How can a small protein cover an oily patch while also satisfying the charged and polar groups around it? This site on a bacterial polyketide cyclase poses that problem, with phenylalanine, leucine, isoleucine and valine side chains lying among acids and amides that are costly to strip of water.

The target sequence is: MWTTAETATTPLPRDRVWEAVRDLHTGALTYSGADGFELHGPFAVGTELTVTPEGQESIRSTIAVLEPGRTYADVTEFGDVRLTFRYDLEDGPGDDTAGEPAGTVVRYSLTIDGPGADAVGPELGPQISADFPESLAALLAESERRAGRSRLDA

The starting design, a 65-residue minibinder, is: MRDHFRPAEVYKPDGDYEVLIVIFNLKDGGTKIILIFFYDDGRVEVESFEADEEEVEYYKKLMEQ

Here is the predicted structure of the unmutated complex.
């Protein structure tokens, strides 16, 4: 088994971040640099989706974990190995002396398992996950932009 | 968001092993190819290299078979 993760934070409430994660993977949210997602059924464990990375052919994946407000994961089978792409959302620390609400800590991870994962992971994993810091930052920036648009500033 | 990896196809030239071909489009415009060999005895070997346009076309044609 091979795994890697990126962690980032946002001042947004966890449920707002979850909405962006859900809307990305249902195909409702698109933005520059995002992969395309097409969901083939309800947003539920076991539903297949088509992932179209920018400028690449489409691949099939399946929702494997779905805990609303907390965890989303899908699994892509790739030869004899399995790739799990996972989001984990947690409340961040608040500042109760200033009355500020908790933000969200977001973890985005890739796990490679299956026959030969120990040999394949170190070669394949870094390539697939090379843009995870940028991808995670872009998701959070879009989430924050959506929140700002909903609250009209005068 | 996933990186620039492409779908790969299992290629089995003579039955002694299967090869999984993975093509990555790098951000700098280059291309990296990863070959994963699954042998009948359970061994797994990996080769990777930066590919020129001729090599990319060669492996793309193999994936179409």
């Amino acid at each position: 088994m091979w795994t890697t993760a990126e962690t980032a934070t946002t001042p947004l409430p966890r449920d707002r971040v979850w909405e962006a994660v859900r809307d990305l993977h249902t195909g409702a949210l698109t933005y520059s640099g995002a992969d395309g997602f097409e969901l083939h059924g309800p947003f539920a464990v076991g539903t297949e989706l088509t992932v179209t990375p920018e400028g690449q052919e489409s691949i099939r994946s399946t929702i494997a974990v779905l805990e609303p407000g907390r965890t989303y994961a899908d699994v892509t089978e790739f030869g004899d190995v399995r790739l799990t792409f996972r989001y984990d959302l947690e409340d961040g620390p608040g500042d109760d002396t200033a009355g500020e609400p908790a933000g969200t800590v977001v973890r985005y991870s890739l796990t490679i398992d299956g026959p030969g994962a120990d040999a394949v992971g170190p070669e394949l994993g870094p390539q697939i996950s090379a843009d995870f810091p940028e991808s995670l930052a872009a998701l959070l920036a879009e989430s924050e932009r959506r929140a700002g648009r909903s609250r009209l500033d005068a | 968001m996933r990186d620039h990896f492409r779908p790969a196809e299992v290629y089995k030239p003579d039955g002694d092993y299967e090869v999984l071909i993975v093509i990555f489009n790098l951000k700098d415009g280059g291309t990296k190819i990863i070959l994963i060999f699954f042998y009948d005895d359970g061994r797994v070997e990996v080769e990777s290299f930066e590919a020129d346009e001729e090599e990319v076309e060669y492996y793309k044609k193999l994936m179409e078979q």

The structures and binding effects described here, however plausible, are computed and not measured. Each variant is made from and compared with the reference, the best design so far, and its changes carry forward only if it becomes the new reference.

What follows from putting methionine in place of Pro7 and glutamine in place of Lys27, both in binder loops?

Prediction: The changes are harmless but bring no gain. Pro7 rests against the target's Ile59, whereas methionine only grazes its Phe78. Glutamine gives up Lys27's salt bridge to target Glu134, so neither original contact seems essential.

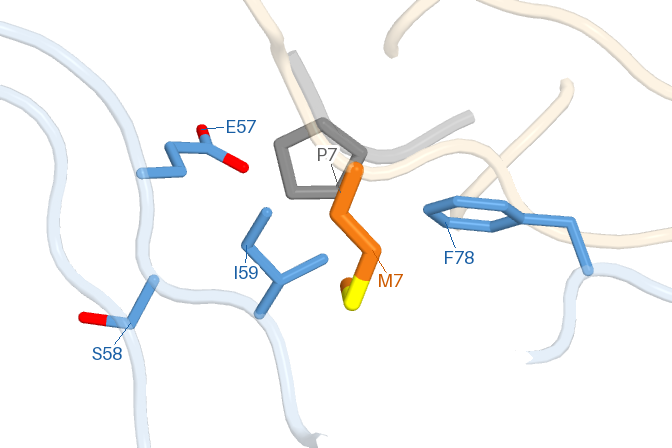
Methionine (orange) in place of Pro7 (gray), with target Glu57, Ile59 and Phe78 (blue). In every panel, a dashed line is a polar contact in that particular model; the text counts only contacts that most of the models share.

How does the binder fare with tyrosine in place of Phe5 in its N-terminal loop and glutamine in place of Phe38 in strand 3?

Prediction: Binding is expected to stay about the same. Tyrosine keeps Phe5's contacts with target Ile59 and Ile128 but loses Phe78, while glutamine meets target Asp80 as Phe38 does. Both positions appear to tolerate added polarity.

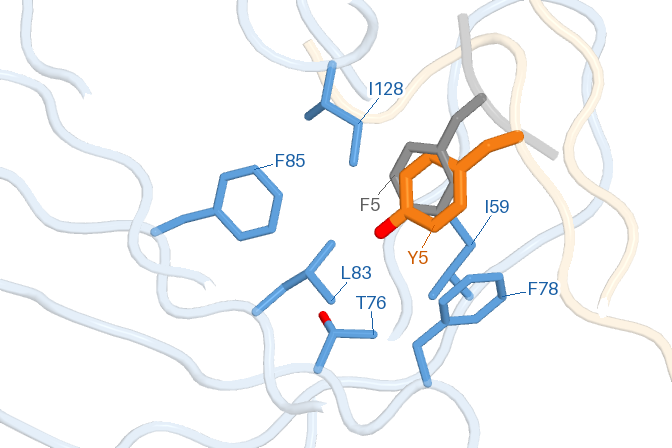
Tyrosine in place of Phe5, with target Ile59, Phe78 and Ile128.

What about glutamine in place of Phe24 in strand 2, with leucine in place of Phe38?

Prediction: This variant is predicted to weaken binding. In the reference, Phe24 covers target Leu124, Gln127 and Ile128, and Phe38 meets target Asp80. Losing that aromatic cover is a plausible cause, but the variant cannot be placed reliably, so its contacts are unknown.

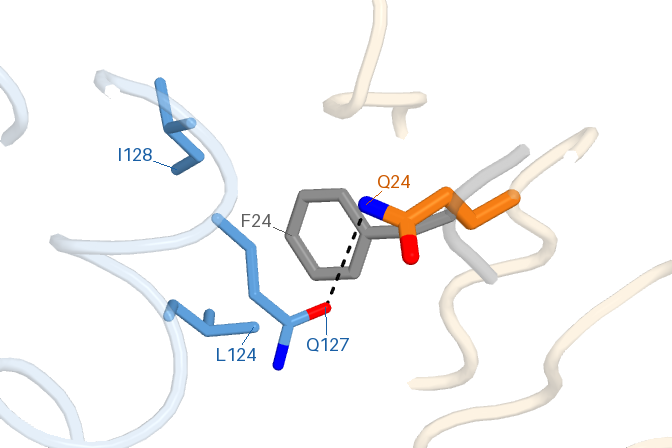
Glutamine in place of Phe24, with target Leu124, Gln127 and Ile128.

What happens with phenylalanine in place of Val22 and valine in place of Ile34, in strands 2 and 3?

Prediction: The pair is predicted to strengthen binding greatly, and becomes the reference. Both positions still touch target Leu124, but the new ring also reaches target Phe78. Binder Leu20 and Val44 gain target Val81 and Pro115, respectively. The ring probably fills a hydrophobic gap, perhaps with valine making room, though their contributions cannot be separated.

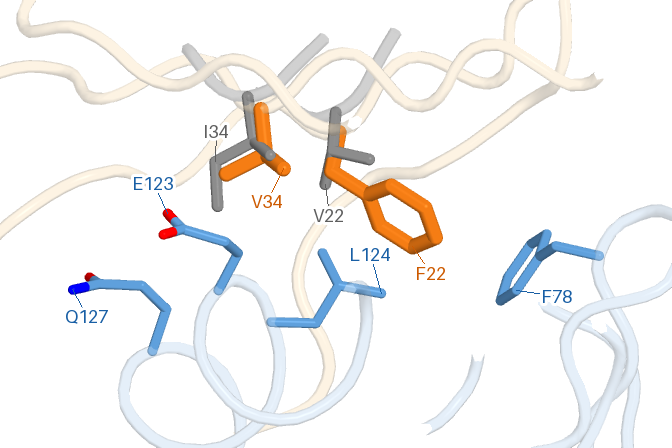
Phenylalanine in place of Val22 and valine in place of Ile34, with target Phe78 and Leu124.

In the N-terminal loop, what comes of asparagine in place of Asp3 and isoleucine in place of His4?

Prediction: These changes are helpful and give a new reference. Where Asp3 only brushes target Gln127, asparagine hydrogen-bonds to the target's Gln56 and Gln127 backbone, and pairs backbones with its Ile128. Isoleucine retains His4's backbone hydrogen bond to Gln56 and adds packing against target Phe78, Phe85 and Ile128, while binder Phe5 leaves Phe78. Both the hydrogen bonds and the nonpolar burial may contribute.

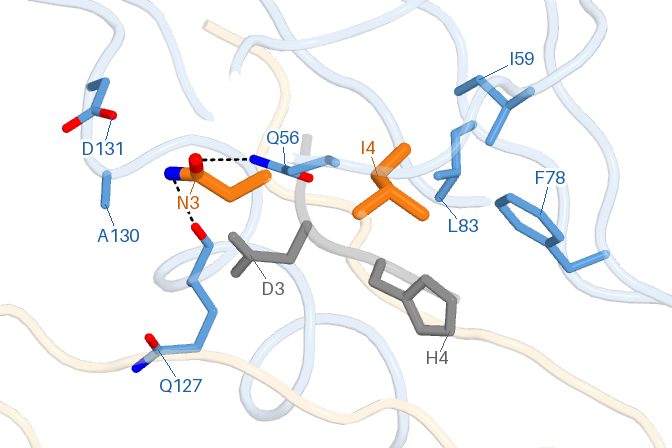
Asparagine in place of Asp3 and isoleucine in place of His4, the old binder overlaid on the new pose, with target Gln56, Phe78 and Gln127.

What is the effect of leucine in place of loop residue Arg6 and tyrosine in place of Phe22?

Prediction: Modelled binding is far weaker. No trustworthy pose emerges, so only the old contacts offer clues. Leucine cannot reproduce Arg6's salt bridge to target Glu57, and tyrosine may bring an unsatisfied hydroxyl near target Phe78 and Leu124.

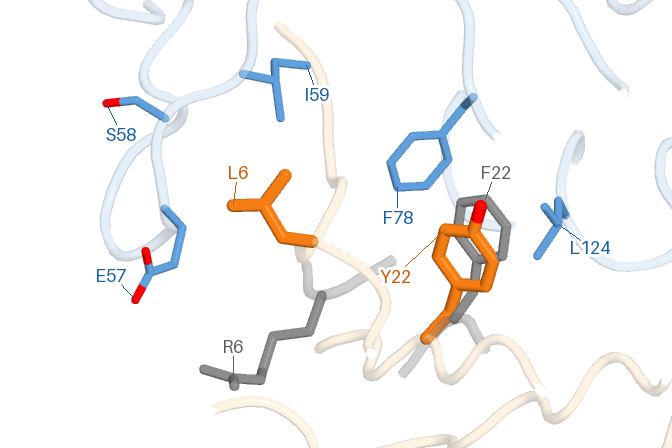
Leucine in place of Arg6 and tyrosine in place of Phe22, with target Glu57, Phe78 and Leu124.

How do tyrosine in place of Leu20 in strand 2 and leucine in place of Val44 in strand 4 perform?

Prediction: Together they are very harmful. Position 20 keeps target Phe78 but trades Val81 for Gly79, and position 44 keeps target Gly116 but trades Pro115 for Val120. Farther away, binder Arg2 loses its salt bridge to target Asp35, suggesting that the extra bulk shifts the binder.

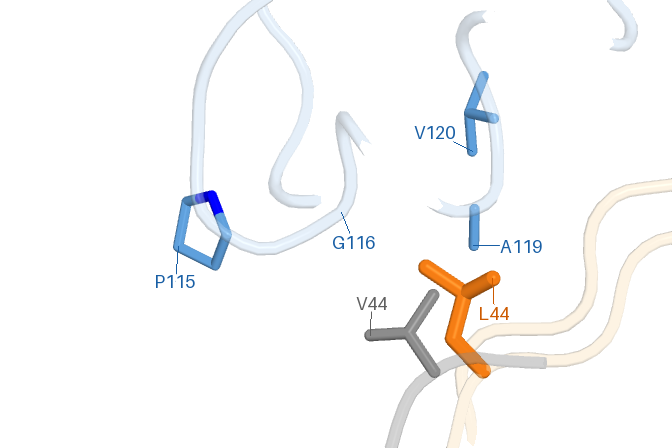
Leucine in place of Val44, with target Pro115, Gly116 and Val120.

What if leucine in place of Val44 comes with phenylalanine in place of Ile4?

Prediction: Binding is predicted to weaken sharply. Phenylalanine loses Ile4's hydrophobic contacts and merely skims target Gln56, perhaps because the ring does not fit. Leucine leaves target Pro115 and Gly116 for Val120. It is suspect in both pairings, but is never tested alone.

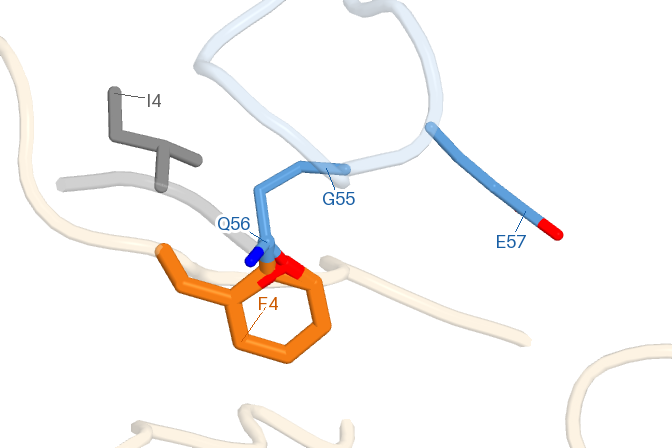
Phenylalanine in place of Ile4, the old binder overlaid on the new pose, with target Gly55, Gln56 and Glu57.

What results from proline in place of Ile4 and serine in place of Gly30 in strand 3?

Prediction: The variant is harmful. Proline keeps neither Ile4's packing nor its backbone hydrogen bond to target Gln56. Position 30 has no lasting target contact before or after, making proline the likelier cause.

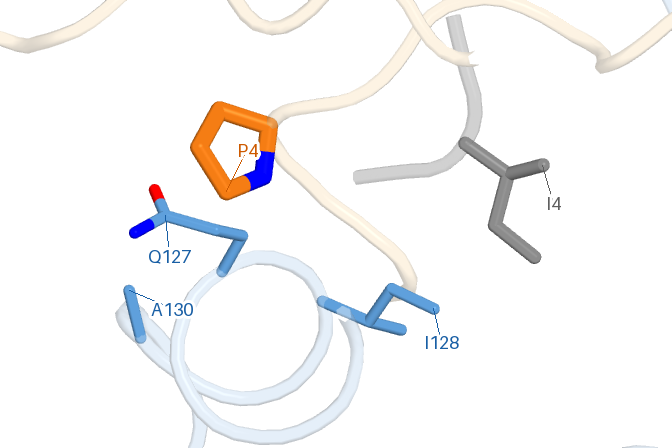
Proline in place of Ile4, the old binder overlaid on the new pose, with target Gln127, Ile128 and Ala130.

How does the binder respond to glycine in place of Met1 and tyrosine in place of Pro7?

Prediction: The pair is harmless, and the reference stands. Glycine loses Met1's packing on target Pro53, Glu54 and Asp131, but its backbone hydrogen-bonds to target Asp35 and Asp131 as well as Ser135, which may compensate. Tyrosine touches target Phe78, as Pro7 does in the current reference.

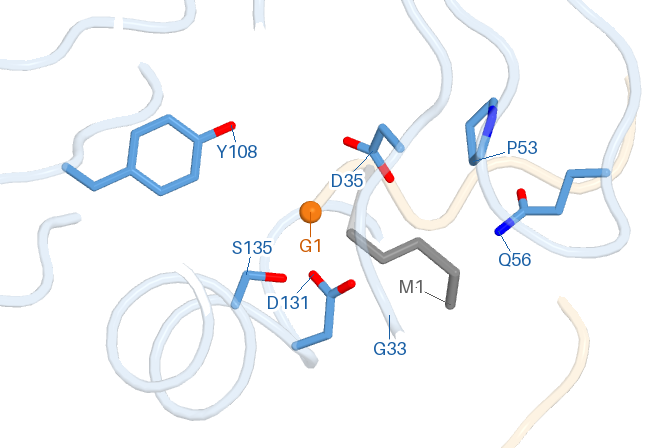
Glycine in place of Met1, with target Asp35, Pro53, Asp131 and Ser135.

What do tyrosine in place of Phe22 and tryptophan in place of Phe38 do?

Prediction: They are expected to weaken binding greatly. Tyrosine retains target Phe78 and Leu124, and tryptophan adds target Gly116 to Asp80 and Pro115. However, binder Leu20 loses target Phe78 and Val81, and binder Val44 loses Pro115. Either larger ring may crowd out neighbouring packing.

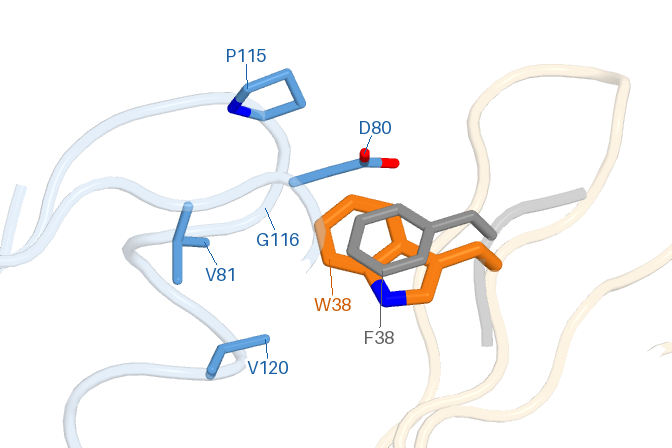
Tryptophan in place of Phe38, with target Asp80, Pro115 and Gly116.

What about histidine in place of Asn3 and asparagine in place of Val34?

Prediction: This combination is very harmful. Histidine still hydrogen-bonds to the target's Gln127 backbone, but the bonds to its Gln56 and Ile128 disappear. Asn34 gains a hydrogen bond to Gln127, yet sets an amide against target Leu124, probably a poorer match than valine.

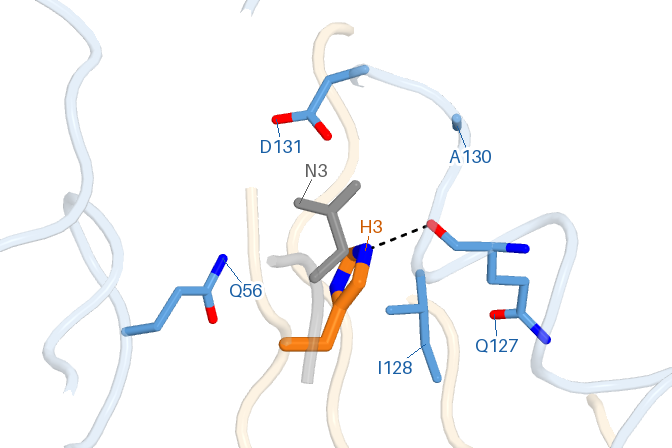
Histidine in place of Asn3, with target Gln56, Gln127 and Ile128.

What happens with arginine in place of Lys32 in strand 3 and alanine in place of Ser48 in strand 4?

Prediction: Computed binding strengthens, and this variant becomes the reference. Lys32 lies against target Gln127, whereas arginine forms a salt bridge with target Glu123. Alanine relinquishes Ser48's hydrogen bond to that glutamate, so the pair may work by giving the acid a charged partner. Binder Asn3 also gains a hydrogen bond to target Asp131.

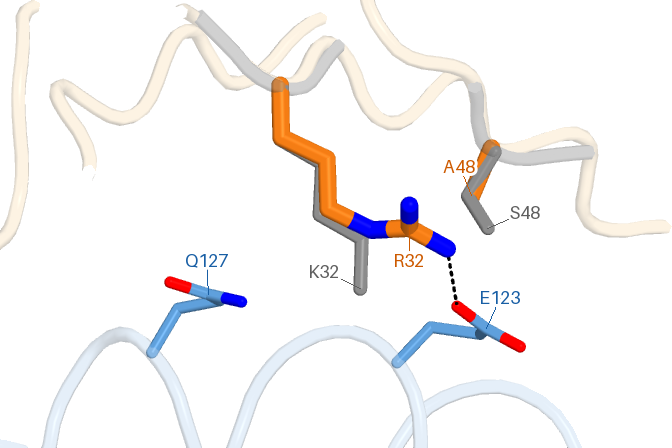
Arginine in place of Lys32 and alanine in place of Ser48, with target Glu123 and Gln127.

How does tyrosine in place of Pro7 fare alongside lysine in place of Leu26 in strand 2?

Prediction: The changes are harmful. Their own contacts do not explain why, since position 7 still meets target Phe78 and position 26 still grazes target Gln127. The cost may be indirect, as binder Asn3 loses its bond to target Asp131 and binder Ile4 loses target Phe85.

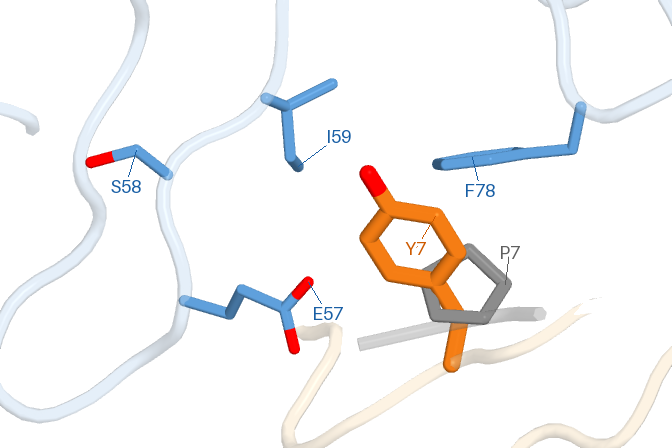
Tyrosine in place of Pro7, with target Ile59 and Phe78.

What follows from threonine in place of Glu9 in strand 1 and phenylalanine in place of Ile36 in strand 3?

Prediction: Much weaker binding is expected. Position 9 loses only a glancing contact with target Gly79. Phenylalanine keeps target Val120 and Leu124 and adds Glu123, but binder Asn3 loses its packing and backbone pairing with target Ile128. The ring may prop the binder away from the helix.

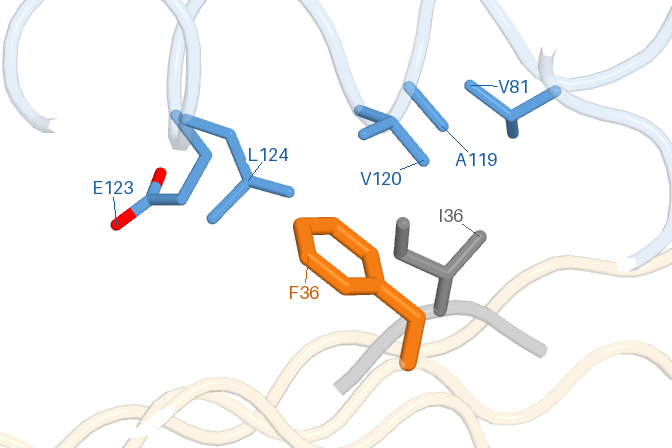
Phenylalanine in place of Ile36, with target Val120, Glu123 and Leu124.

What is the effect of tyrosine in place of Phe5 and valine in place of Arg32?

Prediction: The variant is predicted to weaken binding. Position 5 exchanges packing on target Gln56 for a backbone hydrogen bond to it. Valine forfeits the salt bridge to target Glu123 and scarcely reaches Gln127. That seems the likelier cause, since Tyr5 is tolerated in an earlier setting.

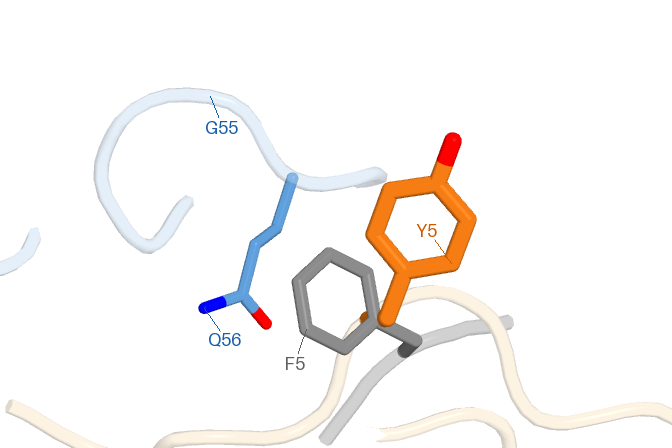
Tyrosine in place of Phe5, with target Gly55 and Gln56.

The best design overall carries Asn3, Ile4, Phe22, Arg32, Val34 and Ala48. It has a confidently modelled interface and is predicted to bind far better than the start.

Its sequence is: MRNIFRPAEVYKPDGDYEVLIFIFNLKDGGTRIVLIFFYDDGRVEVEAFEADEEEVEYYKKLMEQ

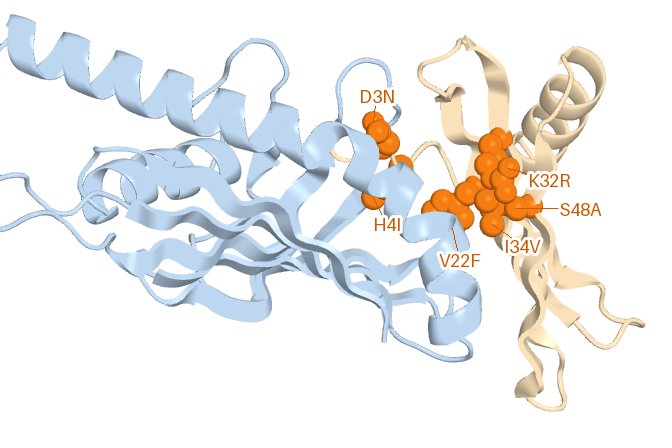
The final complex, with the target pale blue, the binder pale orange and side chains that differ from the start as orange spheres.

The predictions favor a binder that engages this target with both a loop and a sheet. In the loop, Arg2, never varied, pairs with target Asp35 and Asp74. Position 3 suits a small hydrogen-bonding amide, and position 4 a branched aliphatic side chain against target Ile59, Phe78 and Phe85. On the sheet, the predictions favor phenylalanines at 22 and 24 over target Leu124 and its hydrophobic neighbours, modest aliphatic residues at 20, 34, 36 and 44, and arginine at 32, with alanine at 48, facing target Glu123.

Binder positions 1, 5 and 7 appear more forgiving. The predictions argue against added polarity at 22, 24 and 34, phenylalanine or proline at 4, extra bulk at 20, 36 and 44, and removing the positive charge at 6 or 32. Because every variant pairs two changes, each of these preferences remains an inference.